# Mutating an antibody Fv against an ArsR family regulator

The target is an ArsR family transcriptional regulator from Alphaproteobacteria.

Target sequence: MMPLDLLRENSEAMANRLRILSHPDRLLMLCRMSDEEVTVGELVELTGMSQSAVSQHLAKFRDMGLVTVRPDAQTRYYKLVDNDVRQIILALWEICQAGMSGAPDSCASA

Starting Fv, numbered sequentially along each chain: VH: QITLKESGPTLVKPTQTLTLTCTFSGFSSGTAVSLVSWIRQPPGKALEWLALIGSRGDVFNNPSLKSRLTVTKDTSKNQVVLTMTNMDPVDTATYYCARLIIFVSFVYWGQGTLVTVSS VL: DIQMTQSPSSLSTSVGDRVTITCRASQGISNRLAWYQQKPGKAPKLLIYEASNLRSGVASRFSGSGSGTDFTFTISSLQPEDVATYFCQQSRGNTFTFGQGTKLEIK

The predicted pose of the binder on its target:
Amino acid sequence: MMPLDLLRENSEAMANRLRILSHPDRLLMLCRMSDEEVTVGELVELTGMSQSAVSQHLAKFRDMGLVTVRPDAQTRYYKLVDNDVRQIILALWEICQAGMSGAPDSCASA
Amino acid sequence: QITLKESGPTLVKPTQTLTLTCTFSGFSSGTAVSLVSWIRQPPGKALEWLALIGSRGDVFNNPSLKSRLTVTKDTSKNQVVLTMTNMDPVDTATYYCARLIIFVSFVYWGQGTLVTVSS
Amino acid sequence: DIQMTQSPSSLSTSVGDRVTITCRASQGISNRLAWYQQKPGKAPKLLIYEASNLRSGVASRFSGSGSGTDFTFTISSLQPEDVATYFCQQSRGNTFTFGQGTKLEIK
């Protein structure tokens, strides 16, 4: 059993991560960034959002320390580096894969 | 530079158990070995998915082969191990390990290892 | 289990020609389809994922389309280096199944 102070600290941190993931477009972006670097253009294609909207979400992710950016010439590459968010995303995907035998893809798309 | 490499015997007799090891390198520190799959290809035939092992060790098997397959992983060694029982000449194939990137598919593949099953 | 049927099984055509390969799923798979290229003695290479998304670093002459059960892979202008076998692969179910492949040759 976890000490009460540690439990409170962990629960607030985790709730904040879940809040970030609760937006469909942010979830898709973080999923795509989870294993490989991506560009703003690739995220625009994935989400259908404007480039400015994607950039605003990326700025929020950077400010929270969830992603890093690597510049290469004129292109910026983004990658998820927060291990807790990465593990949540992988767990969600694996649950959807295990439970979705013959079922809709709602978990993966959500 | 993520790389995967299959290792194990290239010749197995009928009824024996095949054990293949997939070793990976080039992974970022702090990342658990993610979604790794075993896929085989008989000479001149289609690829056949065998199994996938998840980040927490859960295994998803091809239902037609489930009773013959065991997949485990050792994260300290960056290895995934396939064990396939009761080998038969029809199991002669090139065996690959591959990494699944969610929402993308099987992106990183080993070079493959040909396993021949014969007397 | 979801079966994938490719057409044609082989194709011989000339450099510069447009190539079209089709893949049909036995049941709806939404856009959960990938296309691979495989050269002899080599592992498959992912070209297209989610039916129409070109993988980074893949030539723009490759494209894919379709959803549901019917999918098309196109090479807009065949190049000599495109001689290979091409496979589709579905990921909608809790399994992964591959098409039988299309062997592409140059006349």

All structures and binding outcomes here are computed predictions, with nothing measured experimentally.

## Round 1: light R92Y

Light R92Y ranks lower than the starting design, which remains the current lead. Light Arg92, in CDR-L3, rests against target Asp105 and forms a salt bridge with it. Tyrosine cannot supply that positive charge, which may explain the drop, although the variant gives no reliable bound structure to check.

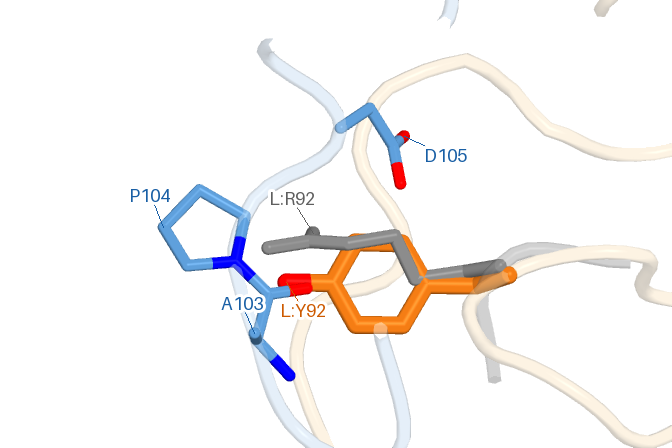
Light R92Y overlaid on the earlier pose, with the old side chain in gray, the new one in orange and target Ala103, Pro104 and Asp105 in blue. The close-ups each come from a single predicted structure, whose polar contacts are dashed; only those that persist from model to model count as bonds in the text.

## Round 2: heavy I101R

Computed binding goes down with heavy I101R. In CDR-H3, heavy Ile101 lies against target Asp35 and Glu36, so arginine looks like a natural partner. However, target Arg32 is also nearby, and a long, positive side chain might be repelled or crowded. The variant's placement is too uncertain to tell.

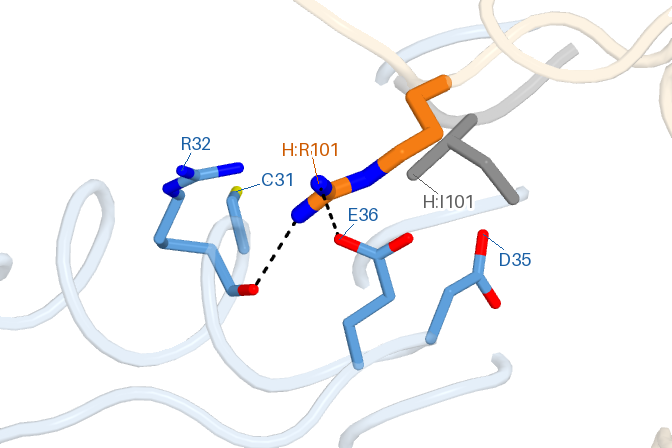
Heavy I101R beside target Cys31, Arg32, Asp35 and Glu36.

## Round 3: heavy F103D

Heavy F103D is predicted to be damaging. The original CDR-H3 phenylalanine sits against Cys31 on a target helix. The aspartate's contacts cannot be assigned, but replacing a large hydrophobic ring with a small, charged group that prefers water plausibly spoils this packing.

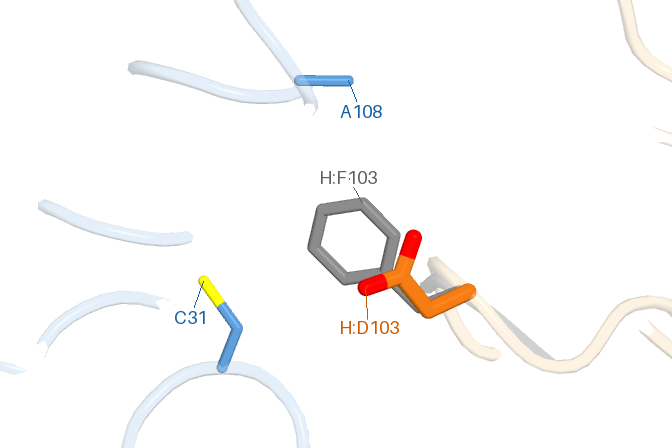
Heavy F103D superimposed on the earlier pose, near target Cys31 and Ala108.

## Round 4: heavy G54Y

With heavy G54Y, the design ranks lower. Heavy Gly54, in CDR-H2, only grazes target Glu94, and the tyrosine variant has no dependable binding geometry. A bulky, rigid ring may not fit the space beside the target helix.

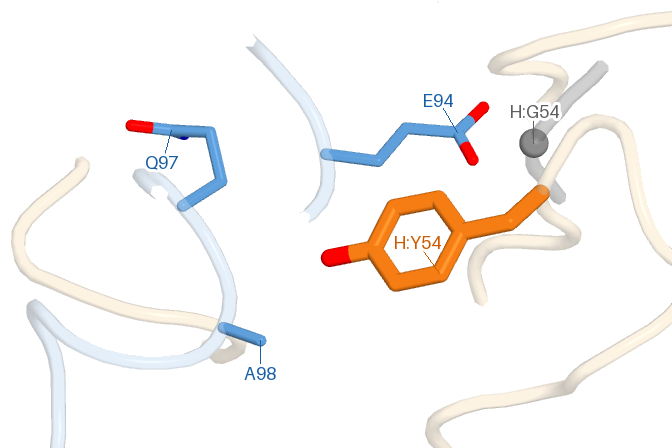
Heavy G54Y with target Glu94, Gln97 and Ala98.

## Round 5: heavy F60W and light S30R/Y49R

Combining heavy F60W with light S30R/Y49R lowers computed binding. In the current lead, heavy Phe60 of CDR-H2 covers target Glu94, Gln97 and Ala98. Light Ser30 of CDR-L1 has no consistent contact, and the framework residue light Tyr49 brushes target Arg32.

An arginine at light 49 could repel target Arg32. With three simultaneous mutations and no trustworthy complex, though, none can be singled out.

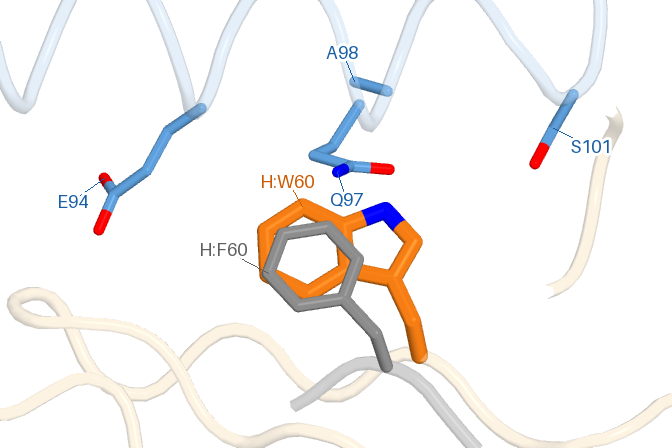
Heavy F60W alongside target Glu94, Gln97, Ala98 and Ser101.

## Round 6: heavy I102D

Heavy I102D ranks lower, so the starting design is still the current lead. Heavy Ile102, in CDR-H3, presses against target Trp93, a typical pairing of an aliphatic side chain with an aromatic ring. The variant cannot be placed reliably, but aspartate probably loses that hydrophobic contact and is costly to bury.

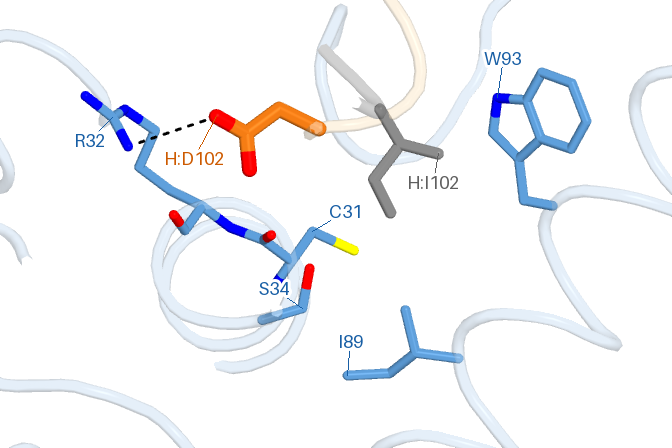
Heavy I102D among target Cys31, Arg32, Ser34, Ile89 and Trp93.

## Round 7: light N53L

Light N53L is predicted to be advantageous, and this variant becomes the current lead. Light Asn53, in CDR-L2, has no persistent target contact, while leucine just reaches target Glu45. Elsewhere, heavy Leu35 loses its packing against target Glu94. Leucine may offer useful nonpolar surface at the edge of the site, but these contacts do little to explain the gain.

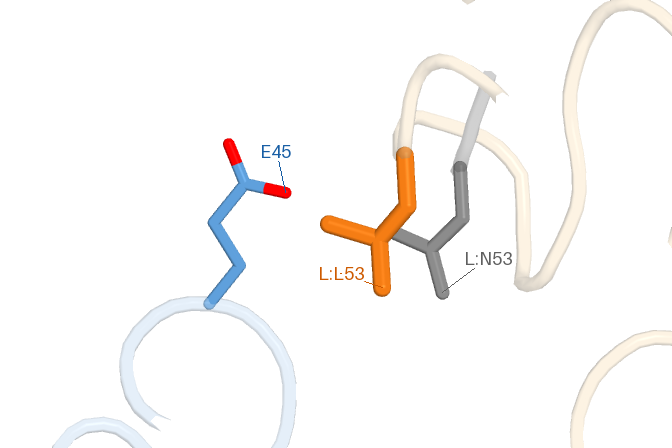
Light N53L next to target Glu45.

## Round 8: heavy F103S

Computed binding falls with heavy F103S. In the current lead, heavy Phe103 nestles among target Leu28, Cys31, Arg32 and Leu46, whereas serine only skims target Cys31, Arg32 and Ser109. Packing against target Leu90 passes from heavy Ser34 to heavy Ile102, and heavy Arg99 loses its hydrogen bond to the backbone of target Asp35.

Together with round 3, this suggests that charge is not the only problem here: a small, neutral polar residue also leaves this largely hydrophobic patch poorly covered.

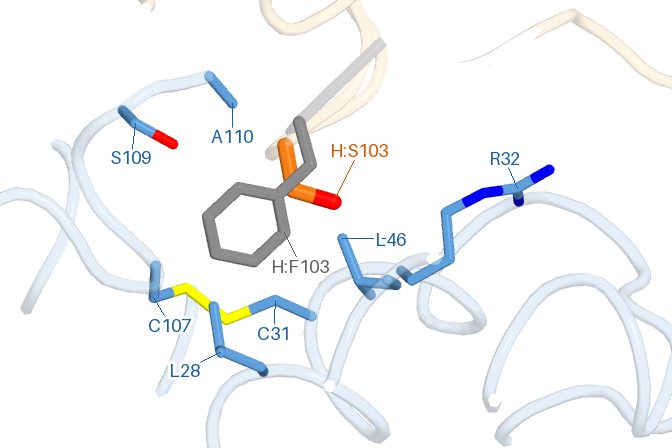
Heavy F103S with target residues including Leu28, Cys31, Arg32, Leu46 and Ser109.

## Round 9: heavy R99N

Heavy R99N is predicted to be severely damaging. Heavy Arg99, at the base of CDR-H3, holds target Asp35 through both a salt bridge and a hydrogen bond to its backbone. Asparagine is neutral and much shorter, and the variant has no convincing bound arrangement. The arginine's charge and reach appear to anchor this target loop.

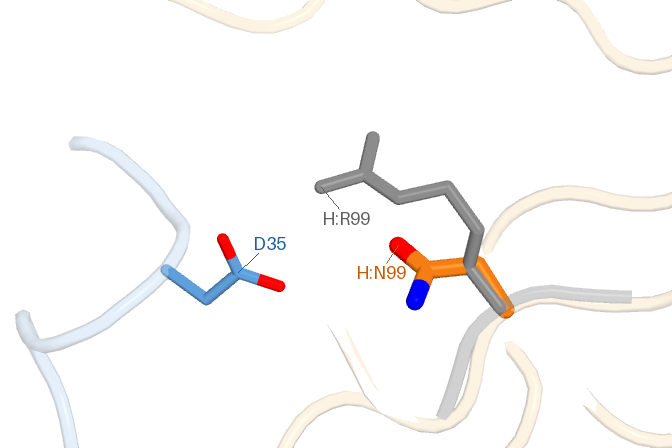
Heavy R99N laid over the earlier pose, beside target Asp35.

## Round 10: heavy F60K

The heavy F60K variant ranks lower and is dropped. Where phenylalanine spans target Glu94, Gln97 and Ala98, lysine keeps only the Ala98 contact and forms no salt bridge with Glu94. The backbone hydrogen bond from light Asn94 to target Gln97 also disappears. Broad aromatic coverage seems to suit this helix better than a flexible positive side chain.

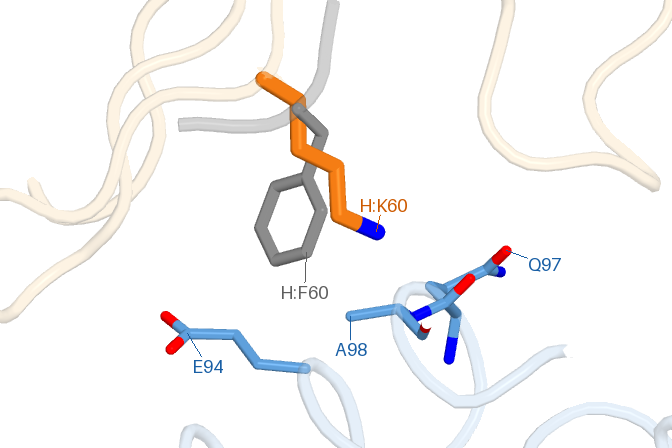
Heavy F60K facing target Glu94, Gln97 and Ala98.

## Round 11: heavy G54L/F103I

Computed binding goes up with heavy G54L/F103I, and both mutations join the current lead. Heavy Leu54 packs against target Glu94, which glycine hardly reached. Heavy Ile103 gives up target Leu28 but retains Cys31, Arg32 and Leu46.

Light Tyr49 gains a hydrogen bond to target Arg32, and light Leu53 settles against target Leu46. Heavy Asp58 no longer sits close to the like-charged target Glu94, while packing is lost between heavy Ser34 and target Leu90 and between heavy Phe60 and target Glu94.

Neither mutation is tested alone. One reading is that leucine fits at heavy 54 where tyrosine is too large, and that isoleucine preserves the hydrophobic character that aspartate and serine remove at heavy 103.

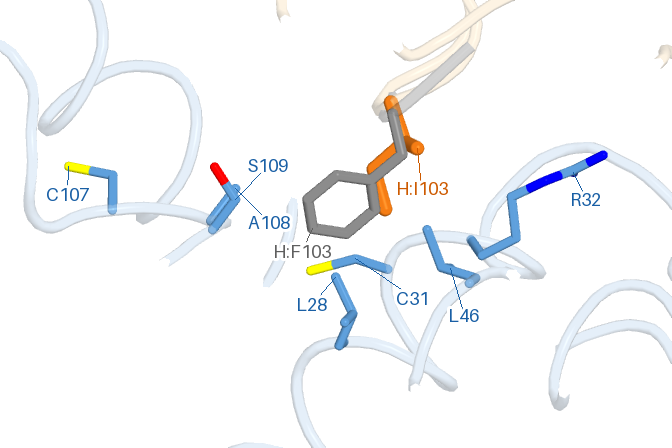
Heavy F103I amid target residues including Leu28, Cys31, Arg32 and Leu46.

## Round 12: heavy G30M/L100D

Heavy G30M/L100D ranks far lower than the current lead. Heavy Gly30, in CDR-H1, makes a backbone hydrogen bond to target Gln87, and heavy Leu100, in CDR-H3, leans on target Trp93. Methionine could distort a loop that relies on glycine's flexibility, while aspartate would put a charge against the tryptophan, as in round 6. No reliable complex emerges, and either mutation or both could be responsible.

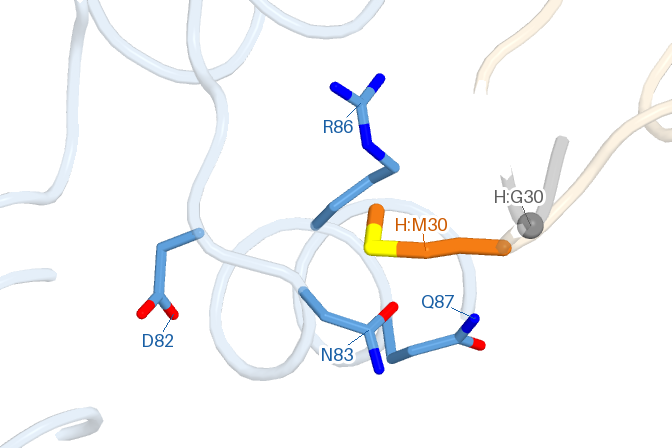
Heavy G30M near target Asp82, Asn83, Arg86 and Gln87.

## Round 13: heavy S28R

Heavy S28R sends computed binding sharply down. Heavy Ser28, in CDR-H1, hydrogen bonds to target Lys79 in the starting design but has no stable contact in the current lead, so a lost interaction does not explain the result. Repulsion from target Lys79 and Arg86 is possible, although the new arginine's position is uncertain.

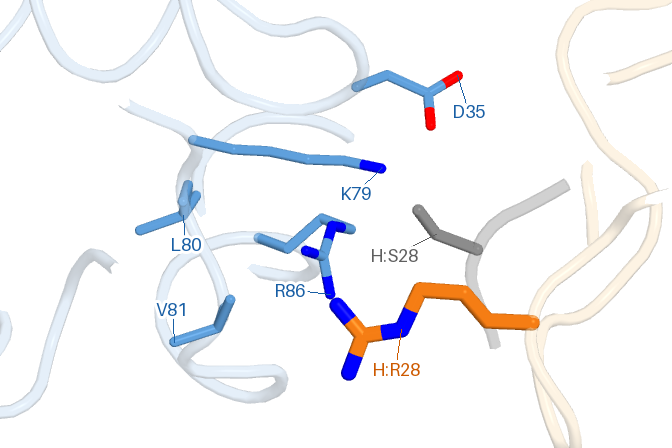
Heavy S28R mapped onto the earlier pose, with target Asp35, Lys79, Leu80, Val81 and Arg86.

## Round 14: heavy I101H

Heavy I101H ranks higher and is carried forward. Isoleucine simply rests on target Asp35, whereas histidine hydrogen bonds to the backbone of target Arg32 and Ser34 and packs against target Arg32 and Glu36.

Target Asp35 gains packing from heavy Ile2, and its backbone gains a hydrogen bond from heavy Tyr108. Heavy Ile102 also picks up target Cys31. In exchange, heavy Leu52, Phe60 and Ile103 lose their packing with target Trp93, Ala98 and Leu46, respectively.

Histidine's compact polar ring probably matches the backbone groups at this helix end, which isoleucine's side chain cannot bond to and arginine may be too long or too charged to suit.

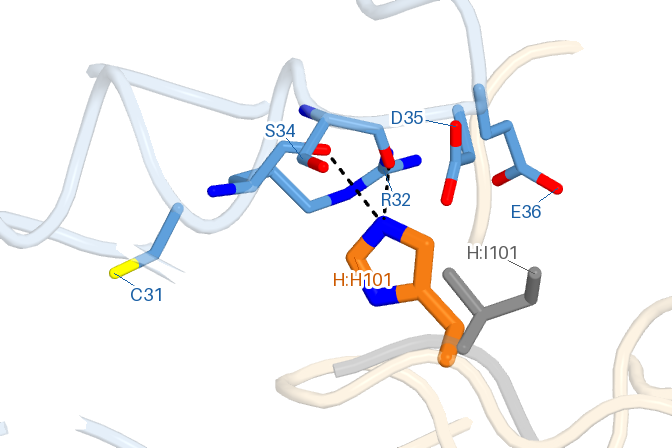
Heavy I101H with target Cys31, Arg32, Ser34, Asp35 and Glu36.

## Round 15: heavy A32Q/F60W/Y108W

Heavy A32Q/F60W/Y108W is predicted to be advantageous, and all three mutations are kept. Heavy position 32, in CDR-H1, has no lasting target contact before or after. Heavy Trp60 extends across target Trp93, Gln97 and Ala98, where phenylalanine had retained only Gln97. In CDR-H3, heavy Trp108 trades tyrosine's hydrogen bond to the target Asp35 backbone for packing against that residue.

Light Ser91 gains a backbone hydrogen bond to target Gln97. Heavy Ile2 lets go of target Asp35, and light Tyr49 loses its hydrogen bond and packing with target Glu42.

Wider aromatic coverage is a plausible contributor, but no mutation is isolated. Heavy F60W also appears in the lower-ranked combination of round 5, a reminder that a group's result is not a verdict on each member.

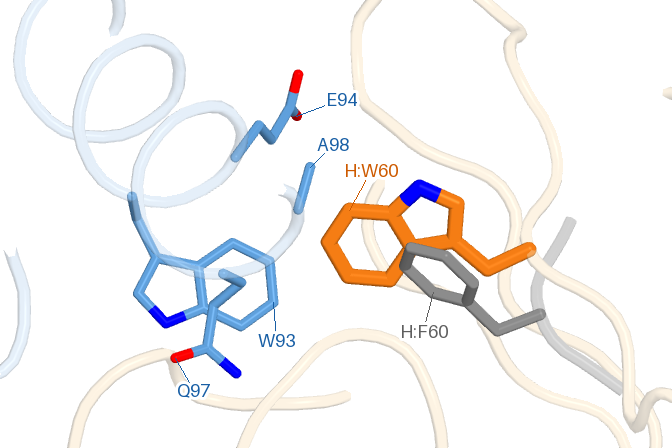
Heavy F60W against target Trp93, Glu94, Gln97 and Ala98.

## The final design

The best design overall comes from round 15 and carries heavy A32Q/G54L/F60W/I101H/F103I/Y108W with light N53L. It ranks far higher than the start, and its interface is predicted with confidence.

Final sequences: VH: QITLKESGPTLVKPTQTLTLTCTFSGFSSGTQVSLVSWIRQPPGKALEWLALILSRGDVWNNPSLKSRLTVTKDTSKNQVVLTMTNMDPVDTATYYCARLHIIVSFVWWGQGTLVTVSS VL: DIQMTQSPSSLSTSVGDRVTITCRASQGISNRLAWYQQKPGKAPKLLIYEASLLRSGVASRFSGSGSGTDFTFTISSLQPEDVATYFCQQSRGNTFTFGQGTKLEIK

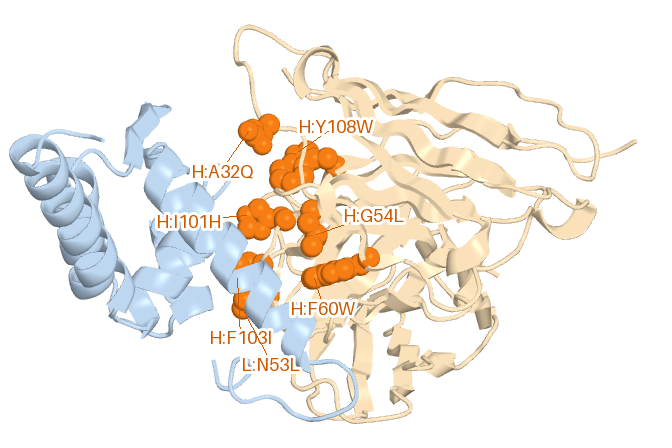
The whole final complex, with the target in pale blue, the binder in pale orange and side chains that differ from the start as orange spheres.

## What this target wants from a binder

Along the target helix containing Trp93, the predictions favor hydrophobic coverage: leucines at heavy 35, 54 and 100, isoleucine at heavy 102 and an aromatic at heavy 60. Hydrogen bonds border this patch, from heavy Ser55 to target Glu94 and from light Arg32, Ser91 and Gly93 to target Gln97.

Around target Cys31 to Glu36, they favor mixed chemistry. Heavy Arg99 and light Arg55 pair with target Asp35 and Glu36, respectively, heavy His101 bonds to the target backbone, and heavy 103 supplies a sizeable nonpolar side chain. At the edges, they prefer leucine at light 53, beside target Glu45 and Leu46, and arginine at light 92, which ends up bonding to the backbone of target Met100 and Ala103.

The predictions argue against replacing heavy Arg99 with a short neutral residue, putting acidic or small polar residues at the hydrophobic CDR-H3 contacts, or placing tyrosine at heavy 54. They also disfavor adding positive charge at heavy 28, 60 or 101, even where an acidic target residue lies nearby.